# Minibinder mutations against a Sphingobium BrnT family toxin

The binding site on this BrnT family toxin from Sphingobium fuliginis mixes nonpolar side chains, carboxylates and exposed backbone. A binder has to cover the greasy surface while giving partners to any polar groups it takes away from water.

Target sequence: MEVESDPAKDATNIAKHGVSLQAAERFDWDTALVVEDDRFDYGEMRFYAVGYIGDRLHTLIYADGSHEDAVRAISLWPSTRAEVKRYEA

Starting binder, 71 residues: RQRVKARSLRAGRKAARVLRRVRGLSPEERRVLRAIASTPPTRTRQGYVYELPPGISIDSQLAALSLVRAA

Computed backbone of the complex, before any changes:
């Protein structure tokens, strides 16, 4: 899975969460839980994923990338306690 | 419109098993599980995509998917 990102979004994500969107290249899709993020009309389909980067769960907001083997990372943060609980349920 | 992804076609049978065996499921969790158990998915390179009824919280979708994965 190839990861694409907007440099401005990456800078914002680092400032807010301390994590680069490029870390999504190490996201473990095999064990991730993925749902559509329809909480707002984004003008595109977005997904809400909870999965591991290394040994820590992270939450990734992403959209389809420019081609079939790519995703576009939008936001990435270490999963909250609530998200970890849902993942481990 | 709401969608969830699963890694295999077995998600339907697993969702049915969860519905039979797991107690205390919320109404929203049950709706997700029933949709996965009864709806044919679309195959993608990223797995199998299931359509859900609208109005289900992300928390309930994640909880239901975790139960399916474990089943």
């Amino acid at each position: 899975m190839e990861v694409e990102s907007d440099p401005a979004k990456d800078a914002t994500n680092i400032a807010k969460h301390g994590v680069s969107l490029q870390a999504a290249e190490r996201f473990d899709w095999d064990t991730a839980l993925v749902v559509e993020d329809d909480r707002f009309d984004y003008g595109e389909m977005r997904f809400y994923a909870v999965g591991y980067i290394g040994d820590r769960l992270h939450t990734l907001i992403y959209a389809d990338g420019s081609h079939e083997d790519a995703v576009r990372a939008i936001s990435l943060w270490p999963s909250t306690r609530a998200e970890v609980k849902r993942y481990e349920a | 419109r709401q969608r969830v992804k699963a890694r295999s076609l077995r998600a339907g049978r697993k969702a049915a098993r969860v519905l039979r065996r797991v107690r205390g499921l919320s109404p929203e969790e049950r709706r997700v599980l029933r949709a996965i158990a009864s709806t044919p998915p679309t195959r993608t390179r990223q797995g199998y995509v299931y359509e859900l009824p609208p109005g289900i919280s992300i928390d309930s979708q994640l909880a239901a998917l975790s139960l399916v994965r474990a089943a």

All structures and binding effects here are predictions, made by scoring modelled interfaces, and none is a measurement.

At the start, the binder's first strand pairs with target Val34 and Glu36, and its third helix lies across target Leu33, Val35 and the C-terminal residues. Each variant carries a binder mutation and is compared with the reference, the best design so far.

## Val4Ala

Val4Ala is predicted to bind much worse. Binder Val4, in the first strand, rests against target Val35, and with alanine the complex cannot be modelled reliably. Trimming valine to a methyl group probably removes both nonpolar contact and a preference for strand geometry.

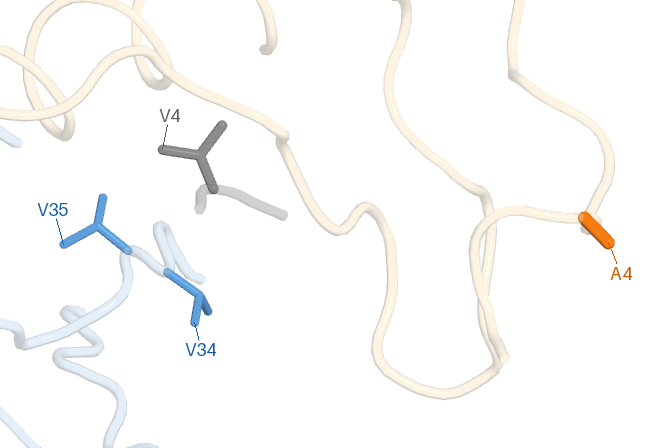
Val4Ala overlaid on the earlier design's pose near target Val34 and Val35, with the old side chain gray, the new one orange and target residues blue. Only one of the repeated predictions is pictured each time, with dashes for its possible hydrogen bonds; only those that persist from model to model count as bonds in the text.

## Arg3Pro

Arg3Pro is inferior by the score. Binder Arg3 holds target Glu36 through backbone pairing and a salt bridge, whereas proline only leans on target Met45. Proline has neither an amide hydrogen nor a charge, and the disruption appears to spread: binder Lys5 loses its backbone bond to target Val34.

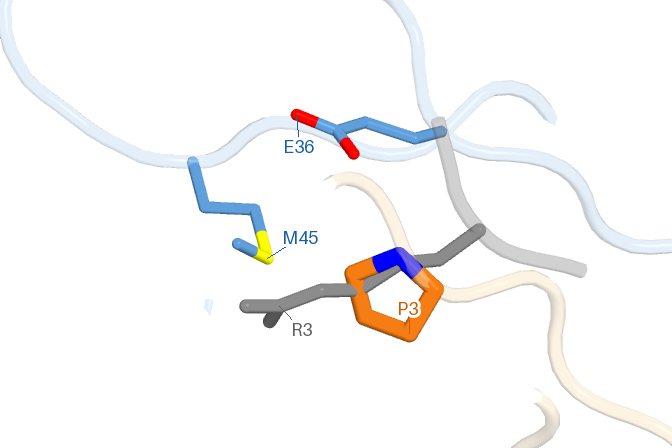
Arg3Pro beside target Glu36 and Met45.

## Arg7Glu

Arg7Glu is predicted to impair binding. The loop arginine forms a salt bridge with target Asp30, which glutamate only grazes, as expected for like charges. The bridge from binder Arg3 to target Glu36 also disappears.

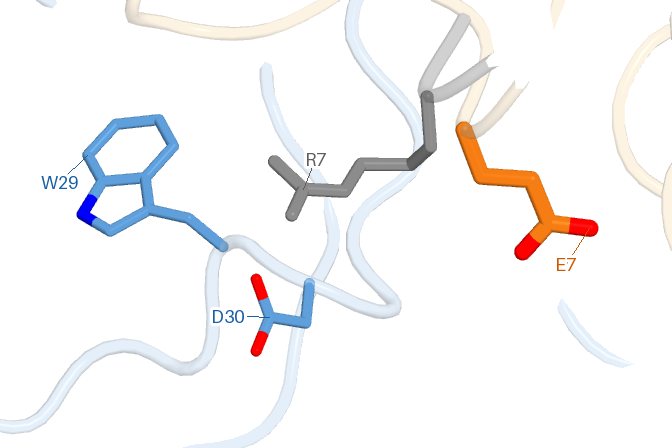
Arg7Glu with target Trp29 and Asp30.

## Leu65Val

With Leu65Val, the binder is predicted to bind worse. Leu65, in its third helix, meets target Leu33, while the valine variant has no dependable placement. Valine's shorter reach and poorer fit in helices are both plausible causes.

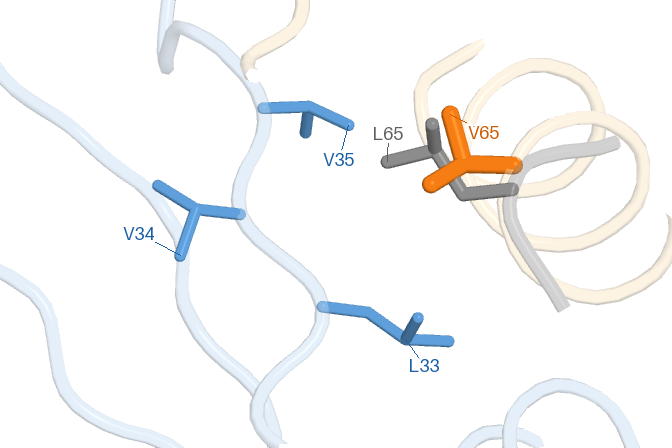
Leu65Val near target Leu33, Val34 and Val35.

## Ile58Glu

Ile58Glu is far inferior by the score. From the third helix, isoleucine covers target Val35, Arg39 and Tyr48. The glutamate variant's pose is uncertain, but burying a carboxylate against this largely nonpolar patch would probably cost more than the nearby arginine could repay.

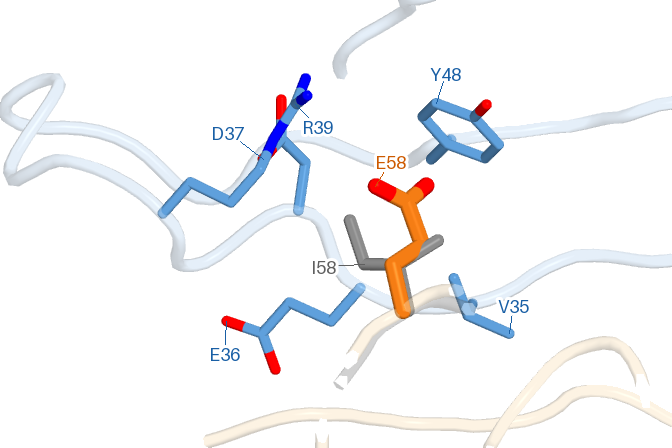
Ile58Glu overlaid on the earlier design's pose, with target Val35, Arg39 and Tyr48.

## Gln61Phe

Gln61Phe is predicted to impair binding severely. The helical glutamine lies against target Val35, and phenylalanine leaves the model without a trustworthy arrangement. Although the neighbor is nonpolar, a rigid ring may be too bulky here.

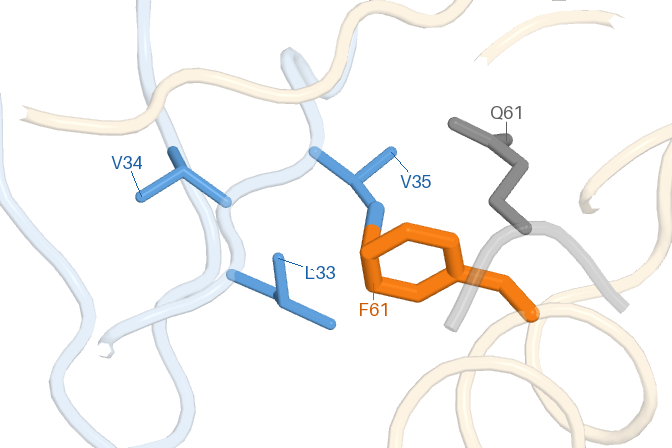
Gln61Phe alongside target Leu33, Val34 and Val35.

## Thr44Arg

Thr44Arg is predicted to bind much better. Threonine, in the binder's second strand, has no lasting target contact. Arginine lies along target Met45 and forms a salt bridge with target Asp64, so its long chain and charged tip both seem useful. Binder Arg45 and Gln46 also gain hydrogen bonds, to the backbone of target Gly65 and to target Asp69 respectively, though binder Ile58 loses some packing. This variant becomes the reference.

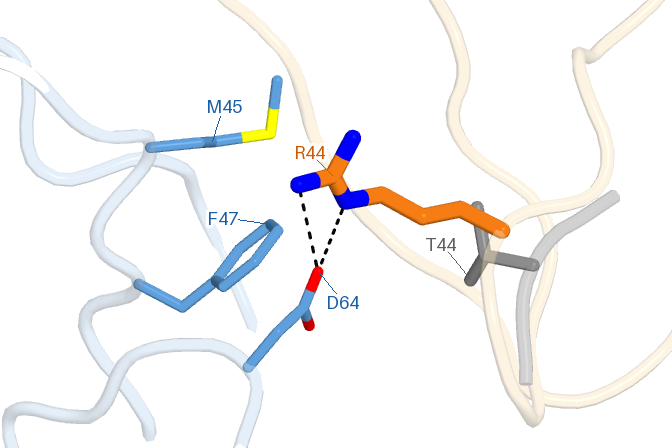
Thr44Arg with target Met45, Phe47 and Asp64, the old binder overlaid on the new pose.

## Ser66Asp

On the Thr44Arg background, Ser66Asp is predicted to bind far worse. The helical serine hydrogen-bonds to the backbone of target Tyr87 and Ala89, while aspartate merely brushes them. Aspartate cannot donate to backbone carbonyls as a hydroxyl can, and the target's C-terminal end may repel its charge.

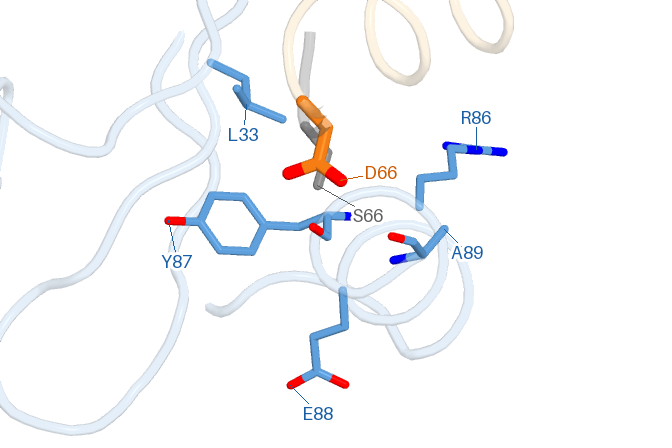
Ser66Asp near target Arg86, Tyr87, Glu88 and Ala89.

## Leu65Tyr

By the score, Leu65Tyr is greatly inferior. Tyrosine keeps leucine's contact with target Leu33, but binder Val4 parts from target Val35, and binder Leu62 moves off target Arg86 toward Val35 and Tyr48. The larger ring may shift the helix. Together with the valine result, this suggests that leucine's size and shape suit the position.

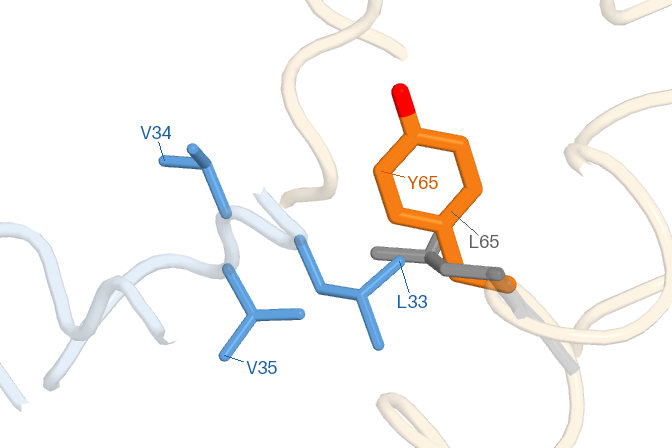
Leu65Tyr beside target Leu33, Val34 and Val35.

## Arg43Gln

Arg43Gln is predicted to bind worse. In the second strand, arginine forms a salt bridge with target Glu68. The shorter, neutral glutamine finds no stable partner, so the lost charge pair is the likely cause.

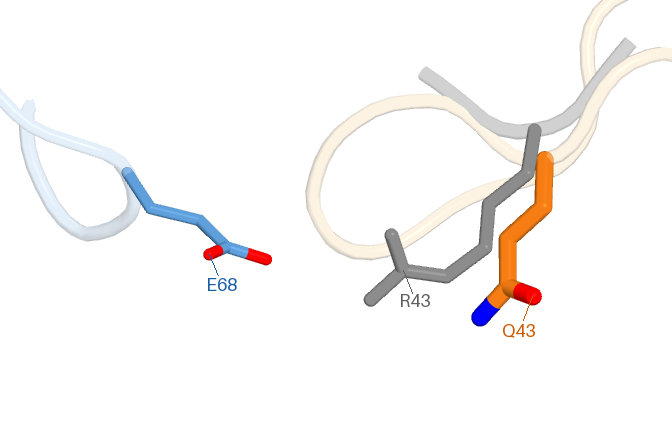
Arg43Gln with target Glu68.

## Arg3Tyr

Arg3Tyr is predicted to impair binding. Tyrosine preserves the backbone pairing with target Glu36 and the packing against Glu36 and Met45, but gives up the salt bridge. With the strand intact, this points to a contribution from the positive charge itself.

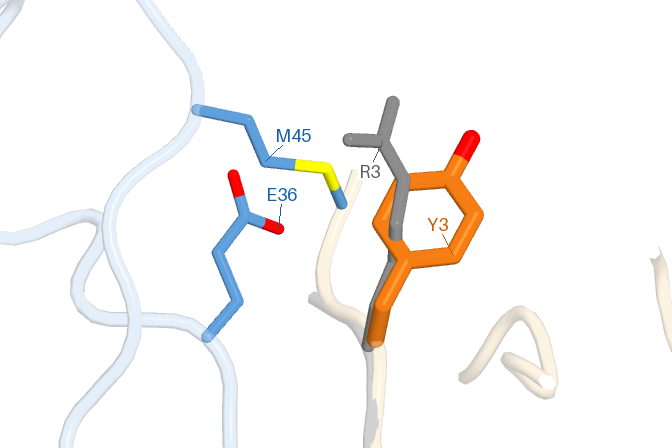
Arg3Tyr next to target Glu36 and Met45.

## Lys5Arg

Lys5Arg keeps the charge and is inferior by the score. Both residues pair with and rest against target Val34, but only lysine also lies against target Phe47. Arginine's broad tip may fit less well beside that ring, a cost apparently not offset by new contacts between binder Gln2 and target Asp38.

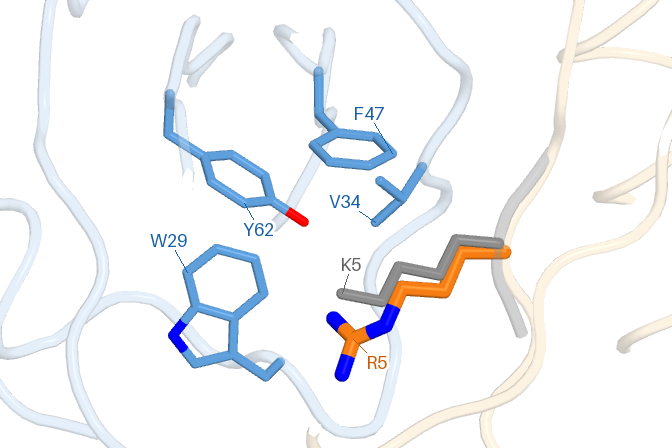
Lys5Arg among target Trp29, Val34, Phe47 and Tyr62.

## Ala63Phe

Ala63Phe is predicted to leave binding essentially unchanged. The helical alanine hardly reaches target Arg86 and Ala89, and phenylalanine presses against both. However, binder Ser66 loses its hydrogen bonds to the target backbone, so gains and losses may cancel. The reference keeps alanine.

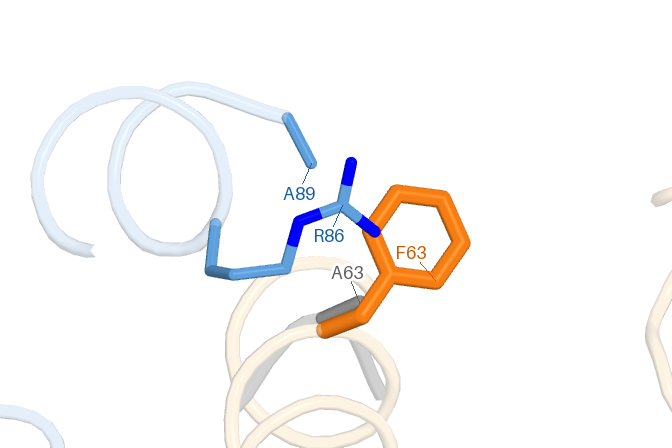
Ala63Phe near target Arg86 and Ala89.

## Leu62Phe

Leu62Phe is predicted to improve binding. In the reference, this third-helix leucine contacts target Val50 and Arg86. Phenylalanine keeps both and extends to target Leu33, Val35 and Tyr48, suggesting that the ring fills a broad nonpolar patch more completely. Binder Arg7 also settles against target Trp29, although binder Leu65 loses contact with target Leu33. The reference now carries Thr44Arg + Leu62Phe.

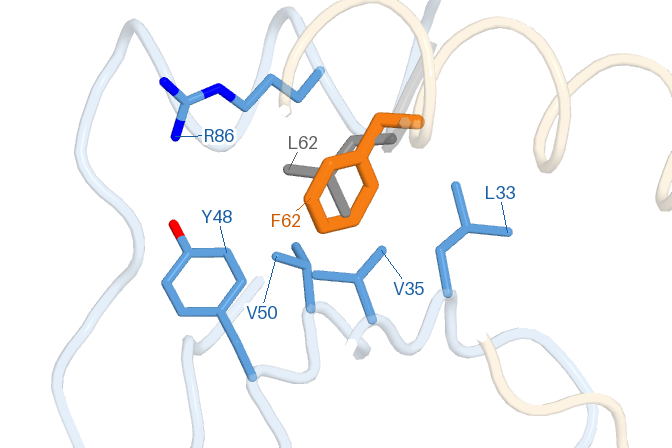
Leu62Phe with target Leu33, Val35, Tyr48, Val50 and Arg86.

## Arg44Ser

Arg44Ser is inferior by the score. Serine still hydrogen-bonds to target Asp64, but lacks arginine's salt bridge and its packing against target Met45 and Asp64. Binder Gln46 also lets go of target Asp69. As with the original threonine, a short hydroxyl side chain seems a poor substitute for reach and charge.

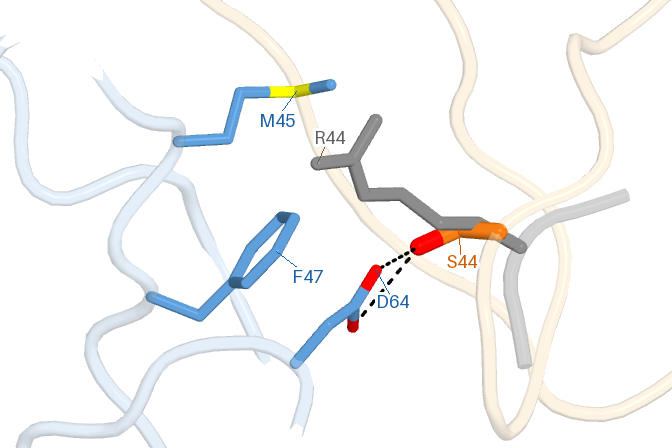
Arg44Ser beside target Met45, Phe47 and Asp64.

## Arg1Met

Arg1Met makes no appreciable difference to predicted binding. The binder's terminal arginine only skims target Glu36, Asp38 and Phe40, and methionine is similarly loose near the two acids. A charge that forms no steady pair seems to add little. The reference keeps arginine.

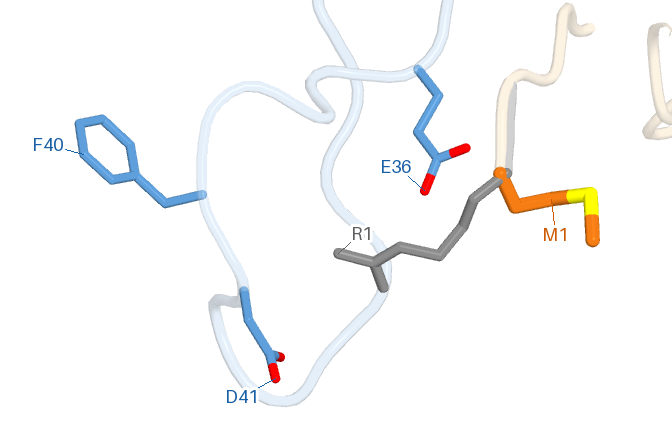
Arg1Met near target Glu36, Phe40 and Asp41.

## Arg3Glu

Arg3Glu is predicted to bind much worse. Arginine's backbone bonds and salt bridge to target Glu36, and its contact with target Met45, give way to a complex the model cannot place with certainty. Repulsion from Glu36 is the likely reason, consistent with the milder penalties for neutral proline and tyrosine.

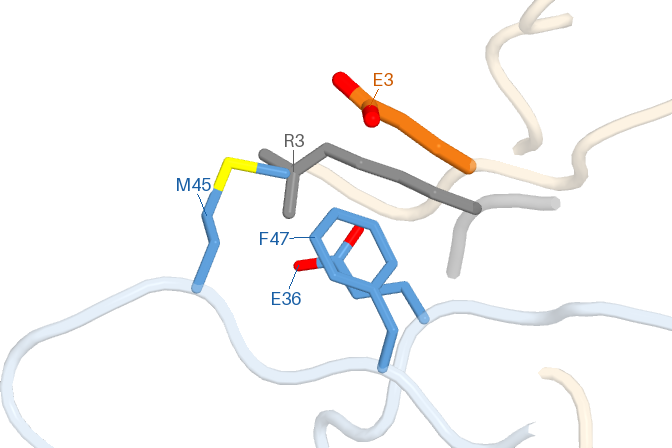
Arg3Glu with target Glu36, Met45 and Phe47.

## Arg69His

Arg69His is predicted to impair binding. From the third helix, arginine hydrogen-bonds to the backbone of target Thr31 and Tyr87 and to the Tyr87 side chain, while lying against both residues and target Leu33. Histidine retains only the packing with Thr31 and Leu33, probably because it is too short to span the gap.

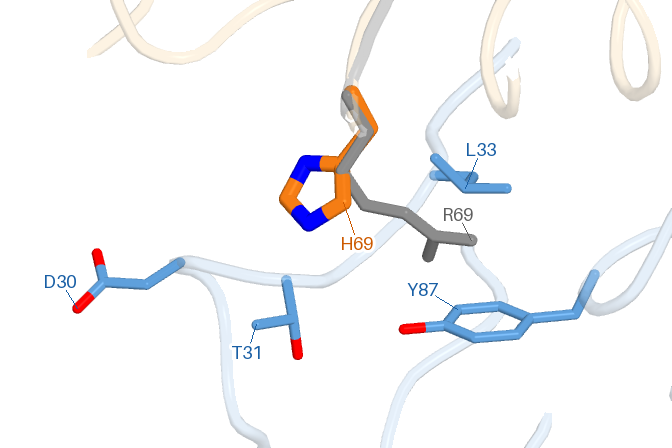
Arg69His among target Asp30, Thr31, Leu33 and Tyr87.

## Final design

The best design is Thr44Arg + Leu62Phe. It is predicted to bind much better than the starting binder, and its interface is modelled with confidence.

Final sequence: RQRVKARSLRAGRKAARVLRRVRGLSPEERRVLRAIASTPPTRRRQGYVYELPPGISIDSQFAALSLVRAA

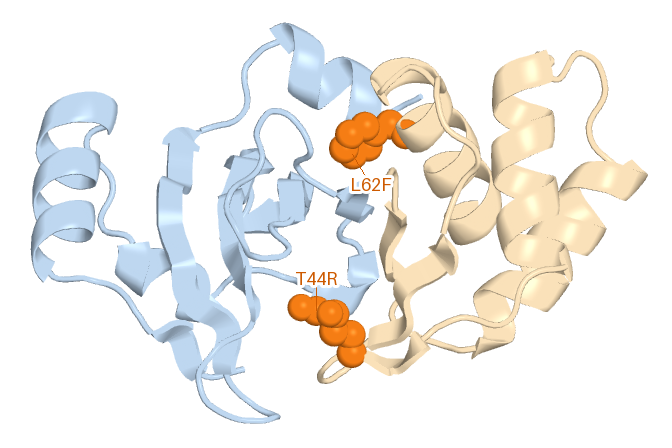
The whole final complex, with the target pale blue, the binder pale orange and the side chains that differ from the start as orange spheres.

## What this target wants from a binder

The predictions favor a binder strand paired with target Val34 and Glu36, with arginine at binder position 3, valine at 4 and lysine at 5. Around it, they favor arginines that reach specific carboxylates: binder 7 to target Asp30, 43 to Glu68 and 44 to Asp64.

On the binder's helix, the predictions favor isoleucine at 58 and phenylalanine at 62 to cover the nonpolar patch around target Val35 and Tyr48, with glutamine kept at 61 and leucine at 65. The target's C-terminal backbone appears to need hydrogen-bond donors, a small serine at binder 66 and a long arginine at 69. Binder positions 1 and 63 tolerate the replacements tried.

The models disfavor acidic residues at binder positions 3, 7, 58 and 66, proline in the pairing strand, and shorter side chains at 4, 43, 44, 65 and 69. Aromatic bulk depends on location: it is predicted to help at 62 but to cost heavily at 61 and 65.